Client: The target is the DUF4314 domain-containing protein from Actinomycetes bacterium: MRDEALGNQESSPIPSKGDRIELLSPQTGVRIRGTVFYSDHIQILVKWDSGRSQSLKPAVDRYRIIE

The starting antibody Fv is: VH: QVQLVQSGAEVKKPGASVKVSCKASGYTSTAYLINWVRQAPGQGLEWMGLIYAKADYTNYAQKLQGRVTMTTDTSTSTAYMELRSLRSDDTAVYYCARYDLRTYSSYWGQGTLVTVSS VL: DIQMTQSPSSLSASVGDRVTITCKASQNISDDLGWYQQKPGKAPKRLIYSGSTLESGVPSRFSGSGSGTEFTLTISNLQPEDFATYYCQQTYITPYTFGQGTKLEIK

Structure prediction before any mutation:
């Protein structure tokens, strides 16, 4: 669910379980990739290729679905 | 009402293994994470790892990698944590904690004391 | 790994007081922070999730605030049952680390 009335920018797309995503790491400045194991409109759980799992929020985090 | 009931206290020798169970009742969701947390006597809480209830997704604390295995049996609504090659500093109360991903509800088991002594 | 540092480590207070416990994360964790209460011999009980959202059934004298790296738990009008140990935990990225705890004692 997007909140376009608050005017910032588009929410990130909501992936399906099993989708690959890519995000620019704010810590390293390097693009990282992982596989989604849970998603809904509020939160995305991803396992990065490095092995850590992270919670992302479509409304605030900037990632993209890759093939 | 959701309730998590853990298996009873255990006394083990160094080098042995322990398998703690955590059975849920009153729960209707399949979208939940199970975290395992331990607490040594007089100490704080230490996260051990998690498993996603639909299987195949685990994440273990690095210090425990290679010694811990977390599994579920969805037919009995039971989660398991096995810790191998036990040492005296593994003496702790072991908790399971279930987090519902849709409702954000949080439930904890009563804890299982595991004592490792020669 | 994200280090969570609580302050103070211990605190003495009287019934009716207002107390504040702080949790600092070693990096930005968004609002992915929970506050837990633990009484001796009992499992932890979550009070607050997502930084500021009160768990169902928790008295409104408990409140949480903050985002990013600094978070605060406030307990107003302290009651006898509030004397316990409090932990913060981040759930932003694994391992989901806890703070070291803050023991709140009566005096």
């Amino acid at each position: 669910m997007r909140d376009e009335a608050l005017g910032n920018q588009e929410s990130s797309p909501i992936p399906s379980k099993g989708d690959r995503i890519e995000l620019l790491s704010p810590q390293t400045g390097v693009r990282i990739r992982g596989t989604v194991f849970y998603s809904d409109h509020i939160q995305i759980l991803v396992k990065w290729d490095s092995g850590r799992s992270q919670s992302l929020k479509p409304a605030v985090d900037r990632y993209r679905i890759i093939e | 009402q959701v309730q998590l009931v853990q298996s009873g206290a255990e006394v083990k020798k160094p080098g042995a293994s322990v398998k703690v169970s955590c059975k849920a009742s009153g729960y209707t969701s399949t979208a939940y994470l199970i975290n395992w947390v331990r607490q040594a006597p007089g100490q704080g809480l230490e996260w051990m790892g998690l498993i996603y209830a639909k299987a195949d997704y685990t994440n273990y604390a690095q210090k425990l990698q290679g010694r811990v295995t977390m599994t579920t049996d969805t037919s009995t609504s039971t989660a398991y944590m096995e810790l191998r090659s036990l040492r005296s500093d593994d003496t702790a109360v072991y908790y399971c904690a279930r987090y519902d991903l849709r409702t954000y509800s949080s439930y904890w088991g009563q804890g299982t004391l595991v004592t490792v002594s020669s | 790994d994200i280090q969570m540092t609580q302050s103070p480590s211990s605190l003495s207070a009287s019934v009716g007081d207002r107390v504040t416990i702080t949790c600092k994360a070693s990096q930005n964790i968004s609002d992915d922070l929970g506050w837990y209460q633990q009484k001796p011999g009992k499992a932890p009980k979550r009070l607050i999730y997502s930084g500021s959202t009160l768990e169902s059934g928790v008295p409104s004298r408990f409140s949480g605030s903050g985002s990013g790296t600094e978070f605060t738990l406030t307990i107003s009008n302290l009651q006898p049952e509030d004397f316990a140990t409090y932990y913060c935990q981040q759930t932003y990225i694994t391992p989901y680390t806890f703070g070291q705890g803050t023991k709140l004692e009566i005096k």

Consultant: All structures and binding outcomes here are computer predictions, not measurements.

Client: Numbering each chain sequentially, with H: for heavy, L: for light and no prefix for the target, what's H:Y52F likely to do to binding?

Consultant: Likely nothing, so the start remains our reference, the best design so far. Either ring at this CDR-H2 position rests against F37 and Y38, suggesting the hydroxyl adds little in this design. Elsewhere, H:L101 loses its backbone hydrogen bond to Q43.

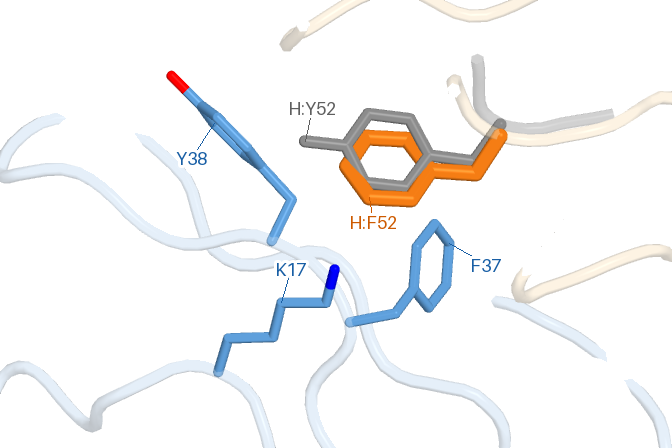
H:Y52F beside K17, F37 and Y38, with the old side chain gray, the new one orange and target residues blue. Throughout, dashed lines are the polar contacts of just the one model drawn; the text follows the consensus of the predictions, so the two can differ.

Client: Will H:R102M+L:I93A+L:T94D let the binder engage the target more strongly?

Consultant: No, far less strongly, by prediction, and no reliable pose emerges. In the reference, H:R102 only grazes Y38, while in CDR-L3, L:I93 lies against R52 and Q54 and L:T94 hydrogen-bonds with R52 and S53. Disturbing that loop is a plausible cause, though no swap is isolated.

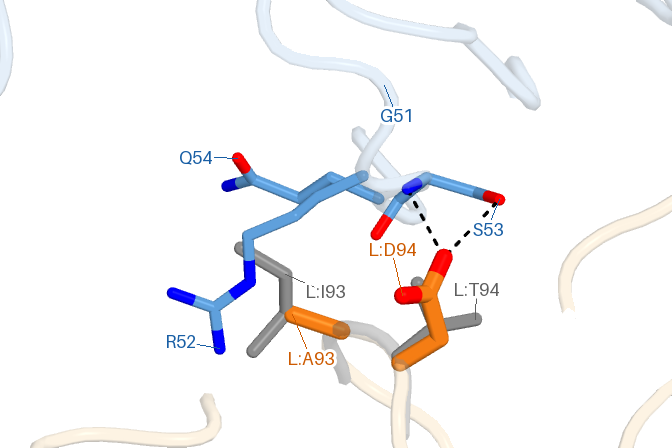
L:I93A+L:T94D beside G51, R52, S53 and Q54.

Client: What's your best estimate: does H:Y57L+L:S30Y strengthen, weaken or preserve binding?

Consultant: Weakens it greatly, by this estimate. Beforehand, H:Y57 leans on F37 and L:S30 in CDR-L1 hydrogen-bonds to K57. A bulky tyrosine may not fit where serine does, but the variant has no dependable pose to confirm that.

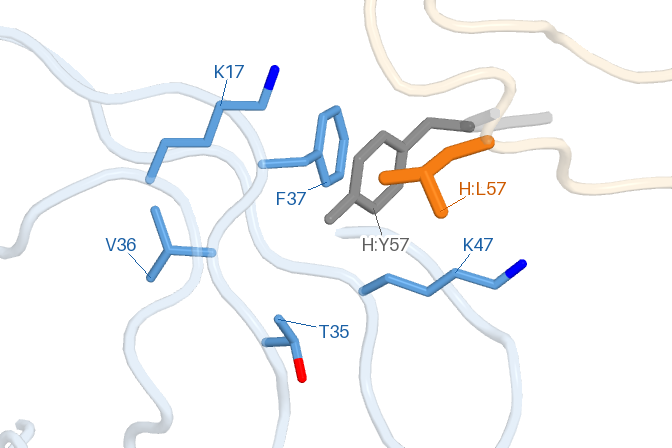
H:Y57L near K17, F37 and K47.

Client: Tell me whether H:K54Y+H:L101Y+L:I93Y affects binding.

Consultant: It seems to: predicted binding weakens sharply. Tyrosines replace a lysine skimming K17, a CDR-H3 leucine nestled against Y38 and L45, and the isoleucine on R52 and Q54. Crowding is possible, but the binder can't be placed with confidence.

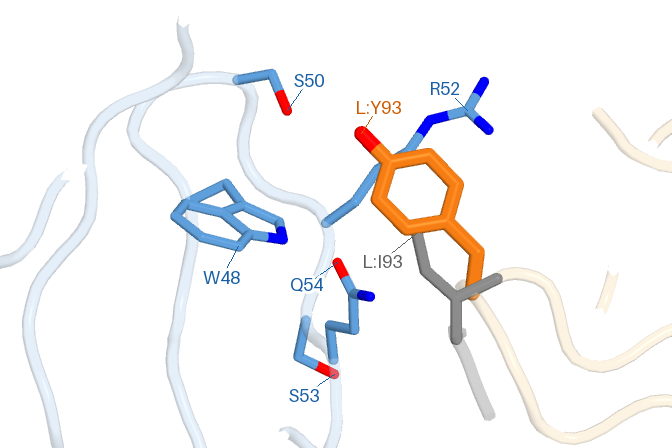
L:I93Y near W48, R52 and Q54.

Client: Is H:R102F+L:D32Q an upgrade?

Consultant: No, a predicted downgrade. L:D32 trades its salt bridge with K57 for glutamine's hydrogen bond to the S55 backbone, and L:S30 also releases K57. H:F102 finds no lasting contact. The looser hold on that lysine may be the cost.

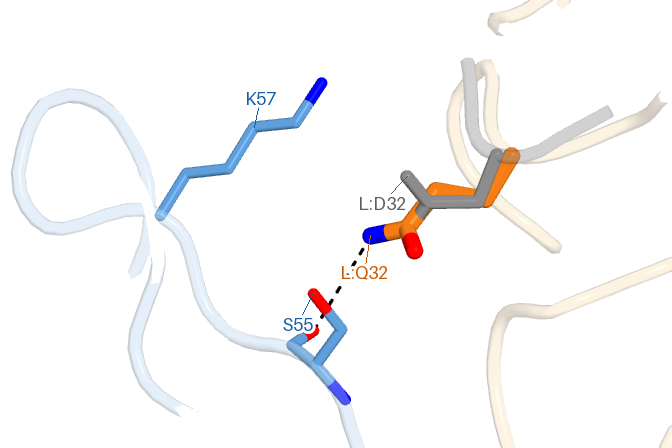
L:D32Q beside S55 and K57.

Client: What's H:K54D likely to do to binding?

Consultant: Likely enhance it, and this becomes the reference. The old CDR-H2 lysine brushes K17, so reversing its charge probably relieves repulsion. The aspartate makes no stable contact itself, but H:D56 gains a salt bridge with K17 and H:A31 settles against Y38, while H:L33 leaves L45.

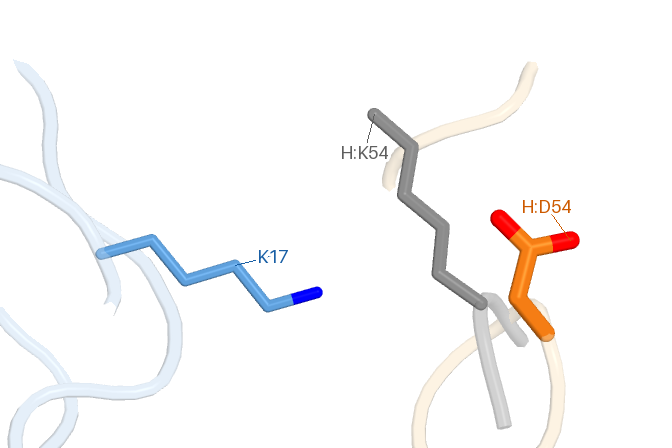
H:K54D near K17.

Client: Will H:Y57G+H:N59I let the binder engage more strongly?

Consultant: No, much less strongly, as modelled. Glycine gives up tyrosine's packing against F37 and K47, and isoleucine touches S53 without asparagine's hydrogen bond. The H:D56 bridge to K17 goes too. Either swap could be responsible, and glycine may also loosen CDR-H2.

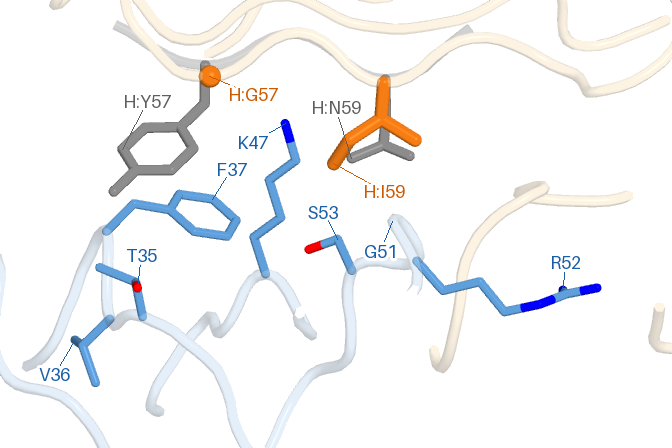
H:Y57G+H:N59I near F37, K47, G51 and S53.

Client: Could you estimate whether H:A55S+H:Y57T strengthens, weakens or preserves binding?

Consultant: Strengthens, by this estimate, so both swaps join the reference. Threonine still meets F37 and K47, so a ring appears unnecessary there. H:S55 now grazes K17 and F37, and H:L33 returns to L45, although H:D56 loses its bridge to K17. These mixed changes don't clearly explain the gain.

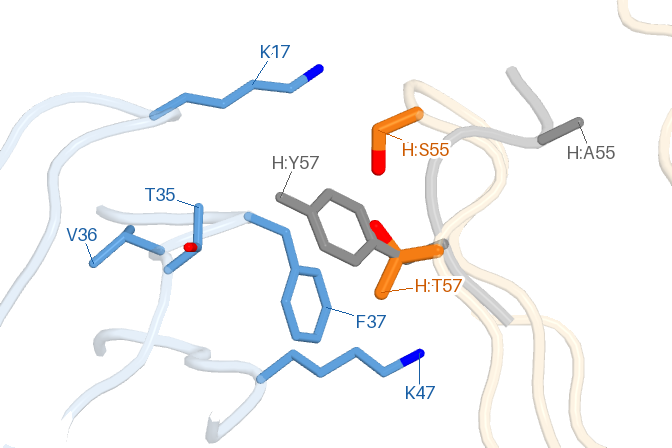
H:A55S+H:Y57T near K17, F37 and K47.

Client: Tell me whether H:Y104L+L:D32F+L:Y92W affects binding.

Consultant: It seems to: computed binding falls steeply, leaving no trustworthy pose. H:Y104 has only a glancing contact with I42 and Q43, but L:D32 pairs with K57, and L:Y92 hydrogen-bonds to Q54 and the S55 backbone. Losing the charge and enlarging that ring could both hurt.

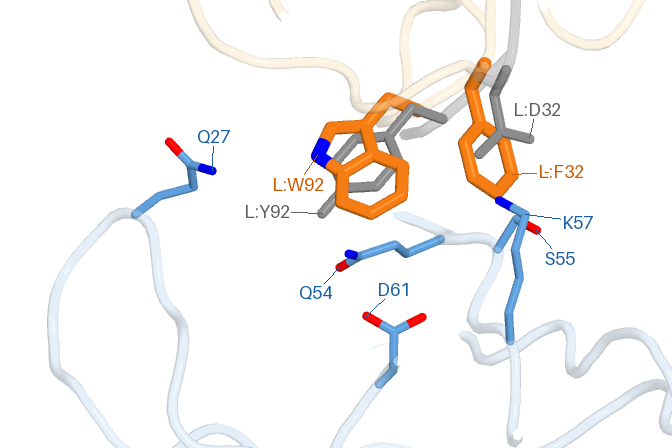
L:D32F+L:Y92W laid onto the reference pose, near Q54, S55 and K57.

Client: Is H:T58Q+H:L101Y+L:Y92N an upgrade?

Consultant: No, a large predicted downgrade. H:Q58 keeps the backbone bond to K47, and H:Y101 still covers Y38 and L45. L:N92 retains the backbone pairing with S55 but loses both packing and hydrogen bonding to Q54, perhaps because it is too short. Contacts from H:L33 to L45, H:N59 to G51 and L:S30 to K57 also disappear, so the damage may be shared.

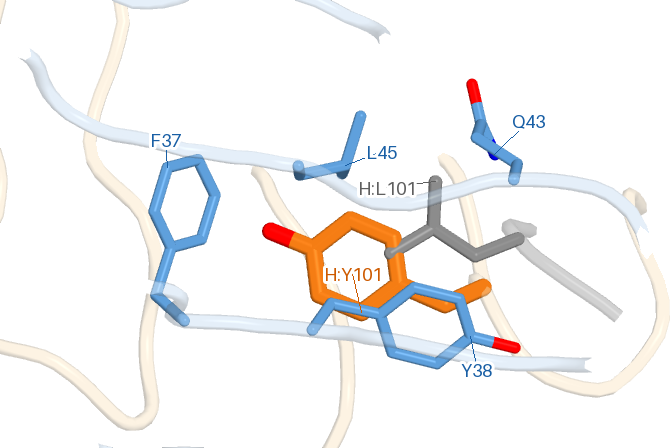
H:L101Y beside F37, Y38, Q43 and L45.

Client: What's H:A31D+H:R102P+H:Y104R likely to do to binding?

Consultant: Likely enhance it, and all three enter the reference. In CDR-H1, where alanine only skims Y38, H:D31 packs against it and forms a salt bridge with K17. H:Y52 gains a hydrogen bond to K17 too. In CDR-H3, H:R104 replaces a marginal tyrosine contact with a salt bridge to D40 and packing on I42. H:P102, like the arginine before it, hardly reaches Y38. Matching the target's charges probably helps, though this round can't apportion credit.

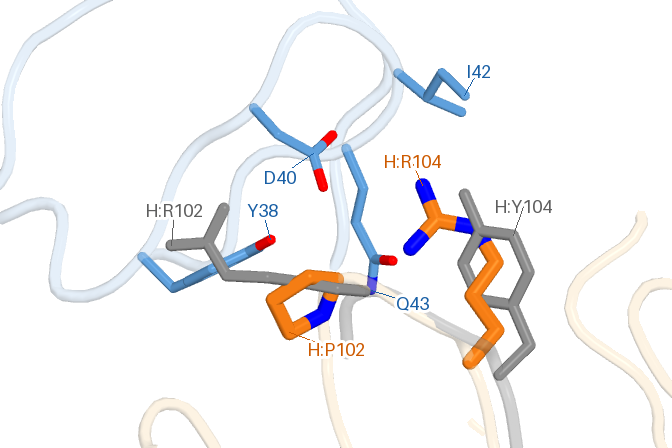
H:R102P+H:Y104R near Y38, D40, I42 and Q43.

Client: Will H:T58D let the binder engage more strongly?

Consultant: No, about as strongly, by prediction, so threonine stays. Aspartate preserves the backbone bond to K47 and adds a salt bridge with it. The cost of pulling water away from both charges may cancel the benefit.

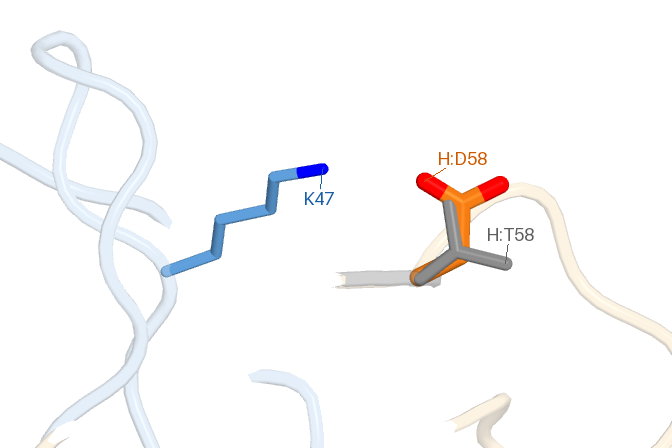
H:T58D beside K47.

Client: By your best estimate, does H:N59Q+H:L101H strengthen, weaken or preserve binding?

Consultant: Weakens it considerably, by this estimate. Glutamine, one carbon longer, loses asparagine's hydrogen bonds to S53 and the G51 backbone. Histidine still sits on Y38 and L45, but may be too polar for that hydrophobic patch. Elsewhere, H:Y52 loses its bond to K17 while L:D32 gains one to S55.

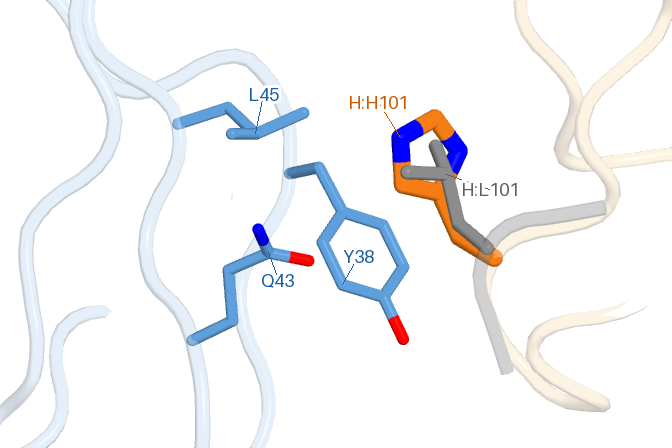
H:L101H beside Y38, Q43 and L45.

Client: Tell me whether H:Y52W+H:D54V affects binding.

Consultant: It seems to: modelled binding is far weaker. In the current reference, H:D54 forms a salt bridge with K17, and H:Y52 hydrogen-bonds to K17 and the F37 backbone. Tryptophan keeps only the packing on F37 and Y38, and valine scarcely reaches K17. Stripping that lysine of polar partners is the likely problem.

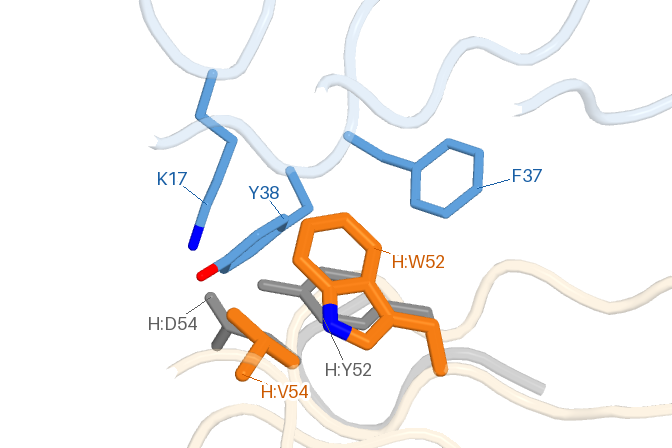
H:Y52W+H:D54V beside K17, F37 and Y38.

Client: Is L:S30D+L:D32F+L:T94L an upgrade?

Consultant: No, I'd expect a major downgrade. L:D30 loses serine's bond to K57 and lies near D61, a like charge. L:F32 rests on S55, L56 and K57 but cannot form the salt bridge. L:L94 keeps the backbone bonds while losing threonine's side-chain bond to S53. CDR-H2 also sheds contacts with F37, K47 and G51, and new ones elsewhere with Y38, Q43 and S55 apparently don't compensate.

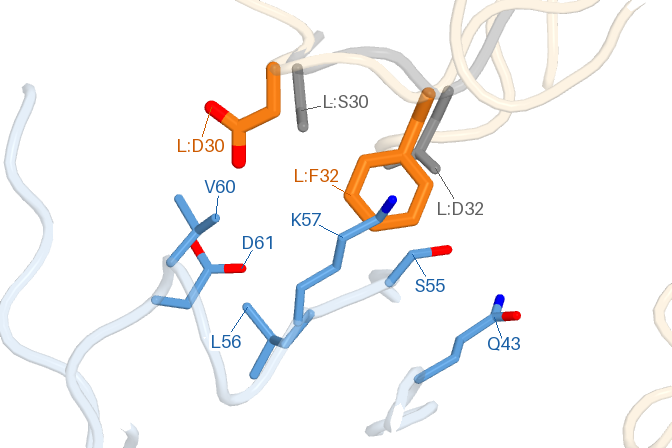
L:S30D+L:D32F near S55, L56, K57 and D61.

Client: What's L:T94K likely to do to binding?

Consultant: Likely diminish it severely, with no credible pose remaining. Threonine fits against S53 and bonds to its backbone through the hydroxyl. Lysine lacks that group and brings a long, positive side chain near R52, which may disrupt the backbone pairing too.

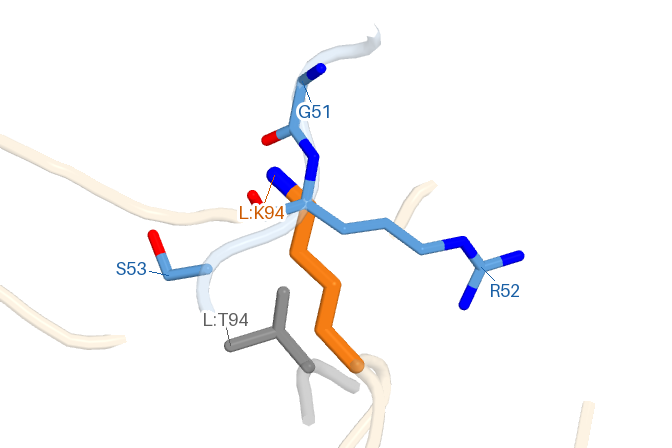
L:T94K laid onto the reference pose, near G51, R52 and S53.

Client: Which design comes out best?

Consultant: The one carrying H:A31D+H:K54D+H:A55S+H:Y57T+H:R102P+H:Y104R, with a confidently modelled interface and far better predicted binding than the start: VH: QVQLVQSGAEVKKPGASVKVSCKASGYTSTDYLINWVRQAPGQGLEWMGLIYADSDTTNYAQKLQGRVTMTTDTSTSTAYMELRSLRSDDTAVYYCARYDLPTRSSYWGQGTLVTVSS VL: DIQMTQSPSSLSASVGDRVTITCKASQNISDDLGWYQQKPGKAPKRLIYSGSTLESGVPSRFSGSGSGTEFTLTISNLQPEDFATYYCQQTYITPYTFGQGTKLEIK

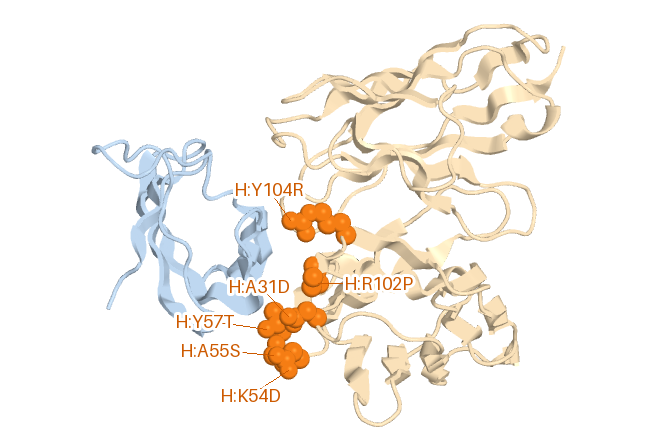
The final complex, with the target pale blue, the binder pale orange and changed side chains as orange spheres.

Client: What does this target want from a binder?

Consultant: The predictions favor complementary charges around a hydrophobic patch. That means aspartates at H:31 and H:54 facing K17, arginine at H:104 facing D40, and L:D31 and L:D32, assisted by the small L:S30, facing K57. Over F37, Y38 and L45, they favor tyrosine at H:52, leucine at H:101 and a side chain that preserves packing at H:57, where threonine suffices. Along G51 to S55, they favor keeping the hydrogen bonds of H:N59, L:Y92 and L:T94, with L:I93 packed alongside.

They argue most directly against lysine at L:94. Removing the L:D32 charge, placing an acid near D61, putting glycine at H:57, or replacing H:N59, H:L101 or L:Y92 also looks unfavorable, though that evidence comes only from combined swaps.